Q: The target is a STAS domain-containing protein from Planctomycetales: MSSADEQLKIYAVGKRTVLGFGGQEILGQTSVAEYRDHLLSLIEEHAAETVAFDLSGIAVIPSGMLGLLASLREHDVAVELFNLSDDIREVLAITRLDELLKVCDGPALAESDGEPSSGTDS

The starting binder is a nanobody, with both chains numbered sequentially: QVQLQESGGGLVQAGGSLRLSCAASGNIFSILAMGWYRQAPGKERELVAGITDDGITRYADSVKGRFTISRDNAKNTVYLQMNSLKPEDTAVYYCAVISVSSGSGGYLLLYWGQGTQVTVSS

A model of the two together, with the target as the first chain:
Amino acid sequence: MSSADEQLKIYAVGKRTVLGFGGQEILGQTSVAEYRDHLLSLIEEHAAETVAFDLSGIAVIPSGMLGLLASLREHDVAVELFNLSDDIREVLAITRLDELLKVCDGPALAESDGEPSSGTDS
Amino acid sequence: QVQLQESGGGLVQAGGSLRLSCAASGNIFSILAMGWYRQAPGKERELVAGITDDGITRYADSVKGRFTISRDNAKNTVYLQMNSLKPEDTAVYYCAVISVSSGSGGYLLLYWGQGTQVTVSS
Repeated sequence: MSSADEQLKIYAVGKRTVLGFGGQEILGQTSVAEYRDHLLSLIEEHAAETVAFDLSGIAVIPSGMLGLLASLREHDVAVELFNLSDDIREVLAITRLDELLKVCDGPALAESDGEPSSGTDS
Repeated sequence: QVQLQESGGGLVQAGGSLRLSCAASGNIFSILAMGWYRQAPGKERELVAGITDDGITRYADSVKGRFTISRDNAKNTVYLQMNSLKPEDTAVYYCAVISVSSGSGGYLLLYWGQGTQVTVSS
């Protein structure tokens, strides 16, 4: 079990796979390669076409993480980012990474993604 | 801590030129990207230009062809050459710097300058 398996939380799986860090800071000591291997395995396993990342509670990003996220586009996978701090938003703007990573408003797991019980007849 | 010192602002007639400088000093491991934002009275702050450590540049549409961003990595300094200035370029201009906090396991940190006034008279 790698450190990335323990830190990266799966909120939803499927063509739109939603991941996060449970509101905890991303540890800079965890290898970017471990995150990359884990993410690629999840993408293949679930046939993900979009990976959404919930960055709630994340004030700083490891220096290699943005490059990793951008590299997922080479695998024909859209990358969406949610709940970014103001500082991270500006980092994306200055580096032009916001042209590769879609910055989104609202919750990463919308209410319709986890459809509630359909126990109500019309 | 990283300190940013902007210079080069002032009053200039329309059609004129100014060159802004911003020098970063302090405890700096490396600088990933540098840029310039501006904020006019009653408007939101906007990214004017950015440049990464490998030379990728970005410009706001309103300044393309008139402004040129450059950096001197040996001096940790970014420049904004502003030509063909217009009254609508009047704003406070802010330097922004994205540093890497350490070589291994480091994080991206964003720093802001205090701002320098640019006033373009018609």

All structures and binding outcomes here are computed predictions, not measurements. What does L to V at binder position 108 do?

A: Predicted binding is essentially unchanged, so the start remains the running best. This CDR3 residue keeps its backbone hydrogen bond with target I61 and its contact with S63, while trading L66 for V91. Binder Y107 stops resting against target G28. A smaller hydrophobic side chain seems tolerable here.

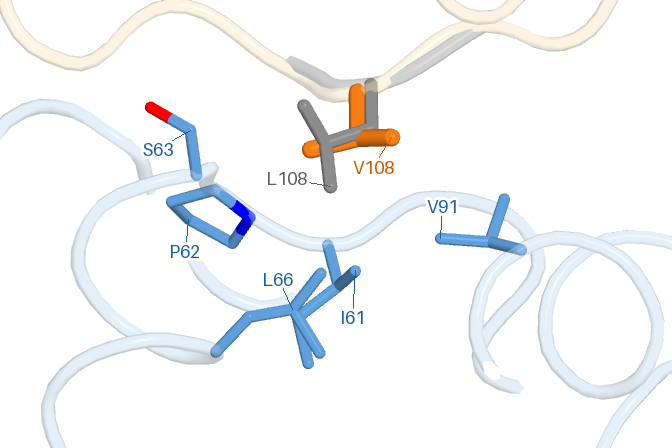
L to V at position 108 (old side chain gray, new orange), with target I61, S63, L66 and V91 in blue. These views use one predicted model apiece and draw its polar contacts as dashes; a bond that most other predictions lack is treated as absent in the text.

Q: What about Y to E at position 107 with L to Q at position 110?

A: Predicted binding is greatly reduced. In CDR3, Y107 hydrogen-bonds to the backbone of target I26 and G28 and lies against V60, I61 and P62; binder L110 meets target D87 and E90. The variant cannot be placed reliably. Lost nonpolar surface may matter, but neither swap can be blamed alone.

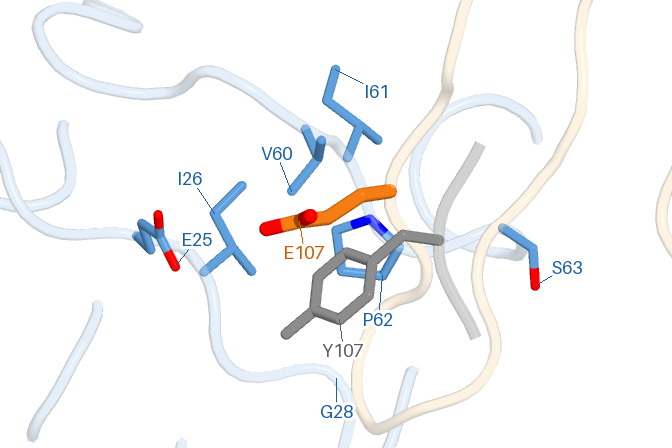
Y to E at position 107, overlaid on the earlier pose beside target I26, G28 and V60 through P62.

Q: And L to V at position 32 with L to Y at position 108?

A: This pair sharply reduces predicted binding. In CDR1, V32 loses leucine's faint contact with target T95. Binder Y108 keeps its links to target I61, S63 and L66 and adds V91, so the contacts do not readily explain the drop.

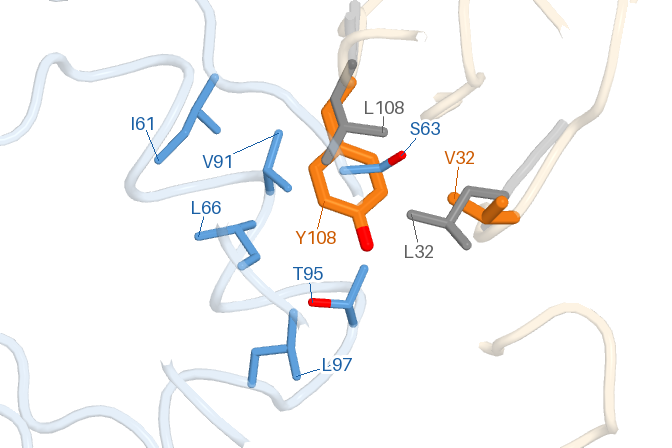
L to Y at position 108 and L to V at position 32, near target S63, L66, V91 and T95.

Q: How does L to R at position 108 fare?

A: Predicted binding is much reduced, and the binder's placement becomes uncertain. Leucine sits against target S63 and L66, a partly hydrophobic spot that probably suits a long, charged arginine poorly.

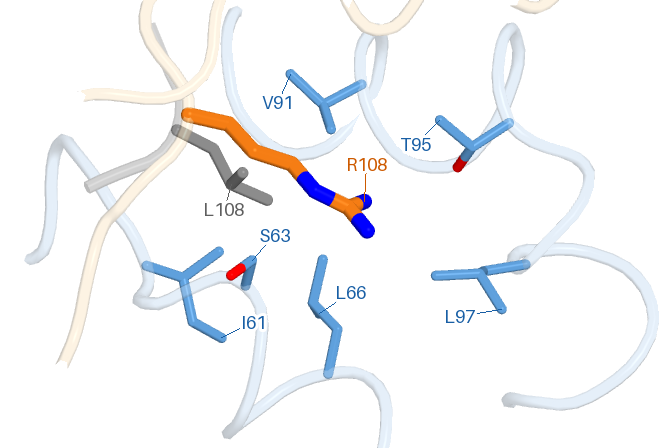
L to R at position 108, with target I61, S63, L66 and V91.

Q: What follows from T to L at position 57 with G to A at position 105?

A: Predicted binding is improved, and both swaps carry forward in a new running best. In CDR2, L57 retains the backbone hydrogen bond to target R96, which binder I56 now also contacts. In CDR3, alanine's methyl group lets position 105 settle against target G28, which glycine only grazes, while binder Y107 gives up its packing there. Closer fit at either site could explain the gain.

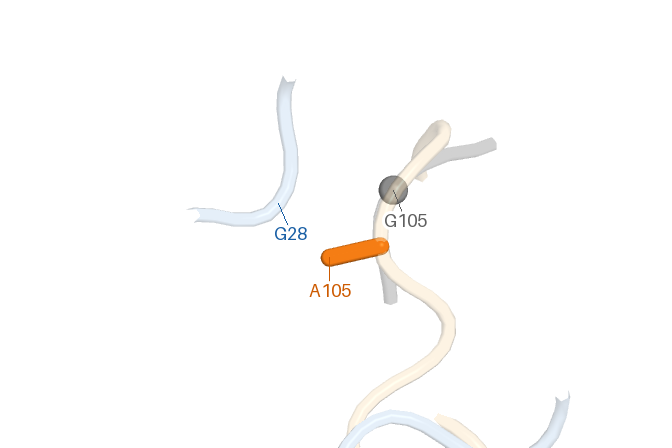
G to A at position 105, beside target G28.

Q: What about I to P at position 98 with G to L at position 106?

A: Predicted binding is far below the running best, with no dependable model of the complex. In CDR3, I98 covers target V91 and I94, and binder G106 hydrogen-bonds through its backbone to target S63. Proline could distort the loop's base, or leucine could crowd a turn suited to glycine.

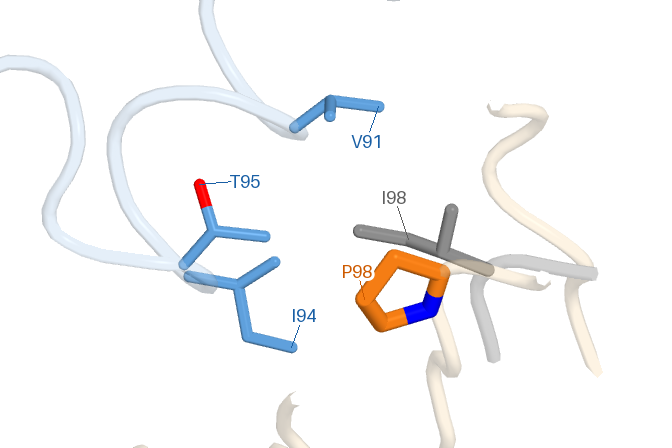
I to P at position 98, with target V91, I94 and T95.

Q: And G to R at position 50 with R to M at position 58?

A: Together they greatly reduce predicted binding and leave the binding mode unresolved. In CDR2, G50 just brushes target I94. Binder R58 hydrogen-bonds to the backbone of target A93, lies along R96 and forms a salt bridge with D98. Methionine cannot replace those polar links, and arginine may not fit at position 50.

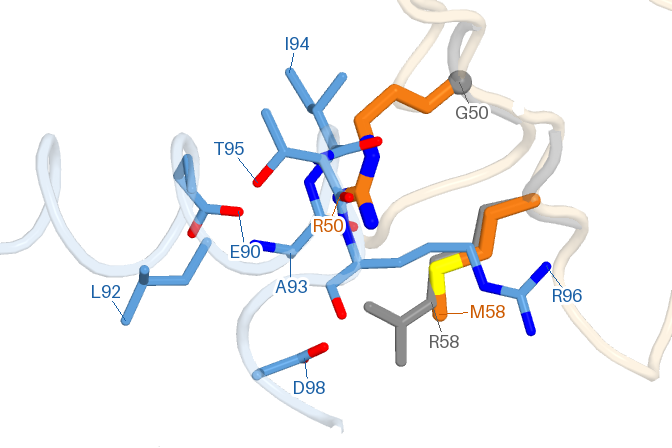
R to M at position 58 and G to R at position 50, overlaid on the earlier pose near target A93, I94, R96 and D98.

Q: What does L to N at position 109 do?

A: It leaves predicted binding about the same and is not kept. Either residue at this CDR3 position only skims target V60, which may be why polarity matters little.

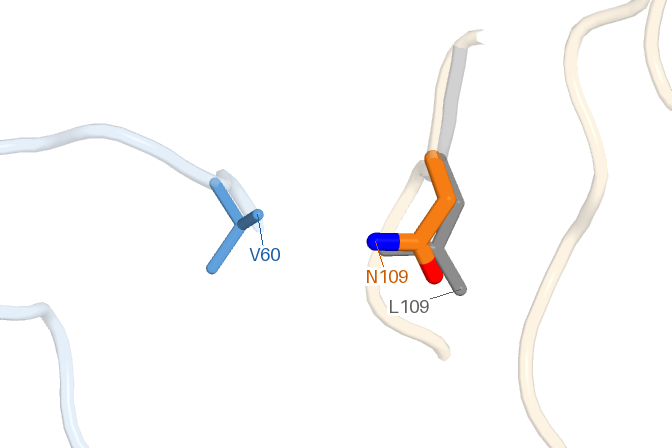
L to N at position 109, beside target V60.

Q: And L to E at position 110?

A: Predicted binding is severely reduced, and no trustworthy arrangement emerges. Leucine rests against target D87 and E90, both acidic, so a glutamate there would probably be repelled.

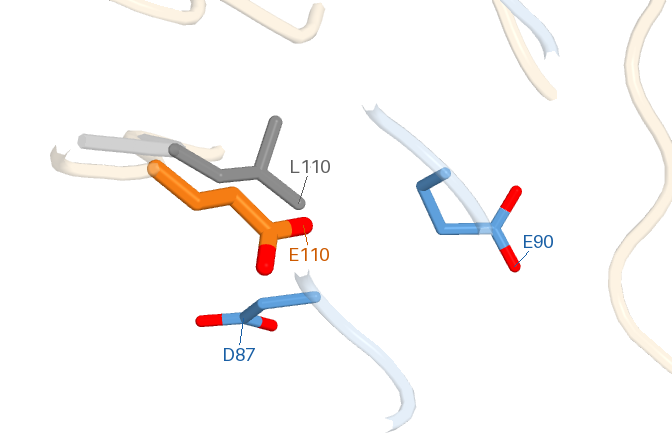
L to E at position 110, overlaid on the earlier pose with target D87 and E90.

Q: How about R to F at position 58?

A: Predicted binding is reduced. Phenylalanine still lies along target R96 but loses the A93 hydrogen bond and D98 salt bridge. Binder L57 also loses its backbone bond to target R96. Packing alone apparently cannot replace arginine's polar links.

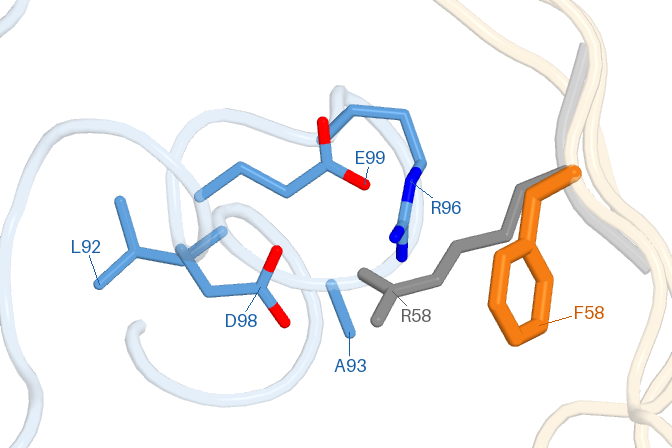
R to F at position 58, with target A93, R96 and D98.

Q: What happens with A to F at position 33?

A: There is a large reduction in predicted binding. This CDR1 alanine lightly touches target I94 and T95. The variant has no reliable placement, but a plausible reading is that the ring lacks room against that helix.

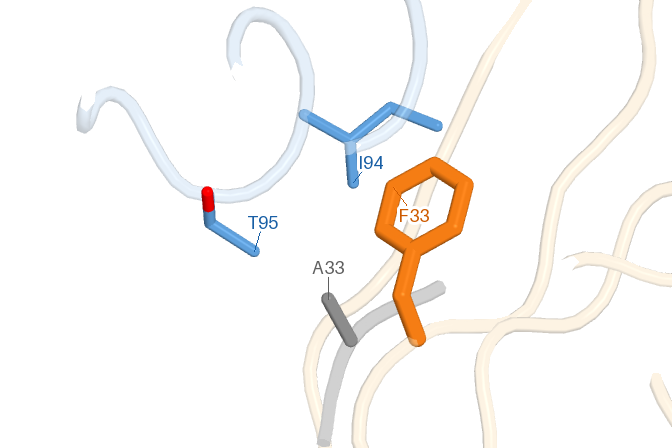
A to F at position 33, with target I94 and T95.

Q: And R to H at position 58 with L to H at position 109?

A: This variant reduces predicted binding. Binder H58 keeps contact with target R96 but loses the bonds to A93 and D98, while binder H109 still only grazes target V60. The resemblance to phenylalanine at position 58 points toward that site, though the pair does not isolate it.

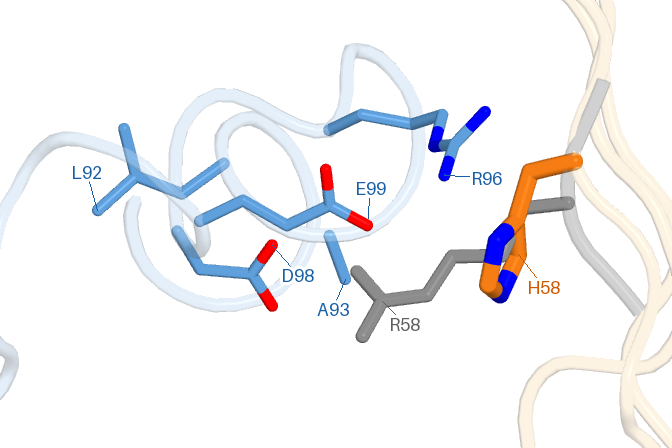
R to H at position 58, with target A93, R96 and D98.

Q: What about Y to W at position 107?

A: Predicted binding is improved, making this the running best. Tryptophan gives up tyrosine's hydrogen bonds to target I26 and G28, keeps V60, I61 and P62, and adds packing against Q24, L27 and G28. Binder L108 also gains contact with target P62. The larger ring's coverage seems to outweigh the lost bonds.

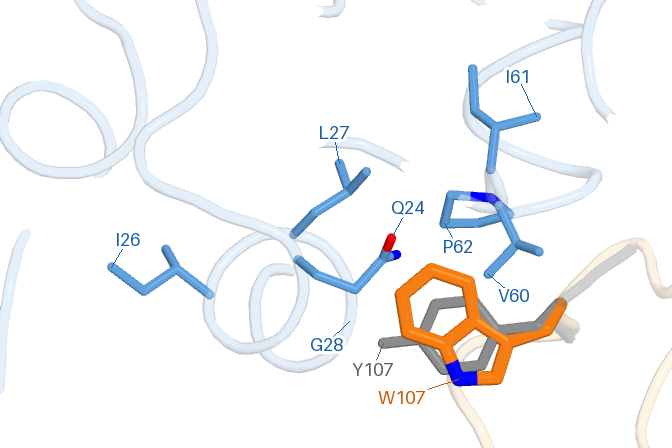
Y to W at position 107, with target Q24, L27, G28 and V60 through P62.

Q: How does L to F at position 32 fare?

A: It strongly reduces predicted binding, and the modelled complex becomes unreliable. In the running best, L32 nestles against target T95; a rigid ring may fit that space poorly.

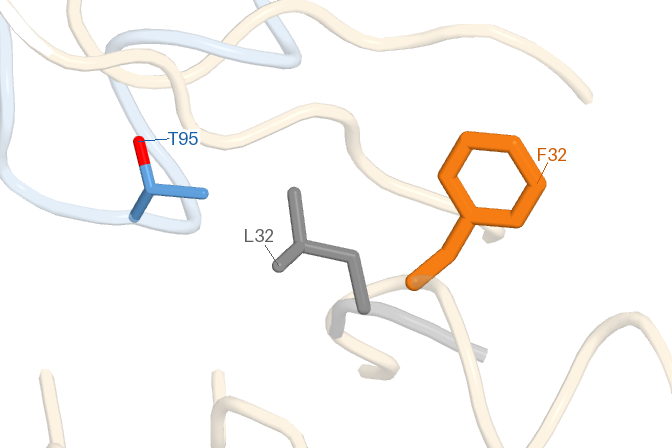
L to F at position 32, overlaid on the earlier pose beside target T95.

Q: And L to M at position 110?

A: Predicted binding is greatly reduced. Methionine keeps target D87 but loses E90. Meanwhile binder A33 gains contact with target I94, binder W112 meets target E90, and binder Y37 hydrogen-bonds to that glutamate's backbone. Leucine's branched shape may matter, but these contacts leave the size of the drop unexplained.

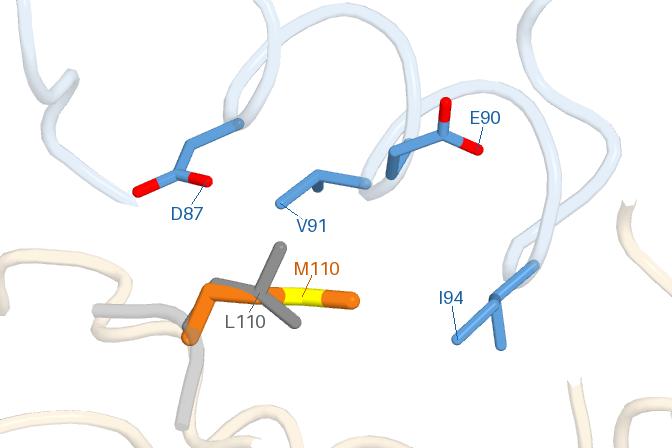
L to M at position 110, with target D87, E90 and I94.

Q: What about L to Y at position 110?

A: Here too predicted binding is much reduced, without a credible placement. Tyrosine may be too bulky for leucine's seat against target D87 and E90.

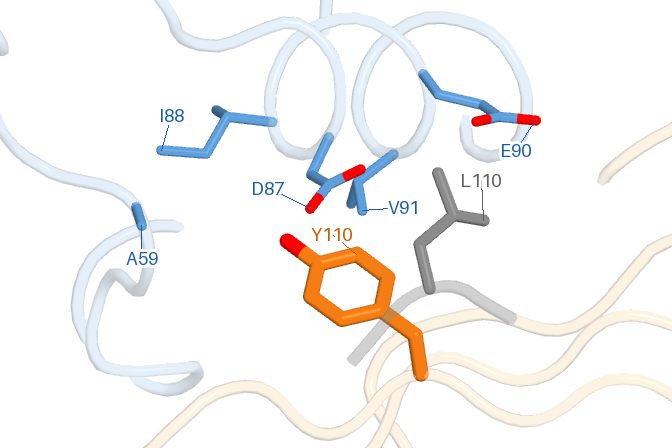
L to Y at position 110, with target D87, E90 and V91.

Q: Which design is best overall?

A: The one carrying T to L at position 57, G to A at position 105 and Y to W at position 107. Its predicted binding is greatly improved over the start, and its interface is modelled with confidence.

Its sequence is: QVQLQESGGGLVQAGGSLRLSCAASGNIFSILAMGWYRQAPGKERELVAGITDDGILRYADSVKGRFTISRDNAKNTVYLQMNSLKPEDTAVYYCAVISVSSGSAGWLLLYWGQGTQVTVSS

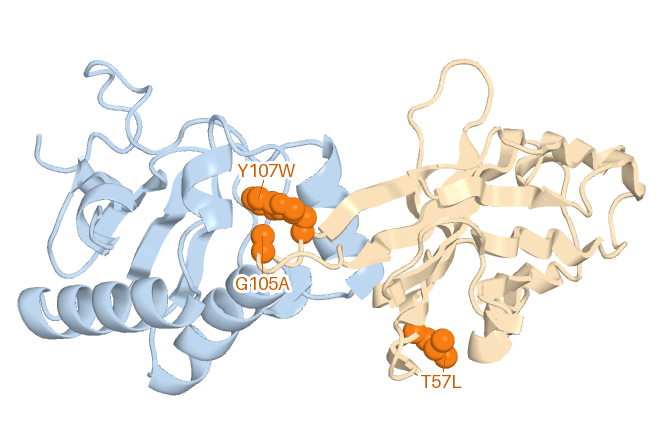
The final complex, with the target pale blue, the binder pale orange and the changed side chains as orange spheres.

Q: What does this target want from a binder?

A: In CDR3, the predictions favor a broad aromatic at position 107, spanning target Q24, L27, G28 and V60 through P62. Beside it, they favor binder G106 and leucine or valine at 108, whose backbones bond to target S63 and I61.

Along the target's helix from D87 to T95, they favor leucine at binder positions 110 and 32. Binder I98, T52 and framework Y37 and L47 also cover this helix, though their individual roles are untested. Arginine is preferred at binder position 58, linking target A93, R96 and D98. Binder L57 and A105 are favored as a pair, and position 109 tolerates asparagine.

The predictions argue against rings at binder positions 32 and 33, arginine at 108, losing the polar links at 58, and glutamate, tyrosine or even methionine at 110.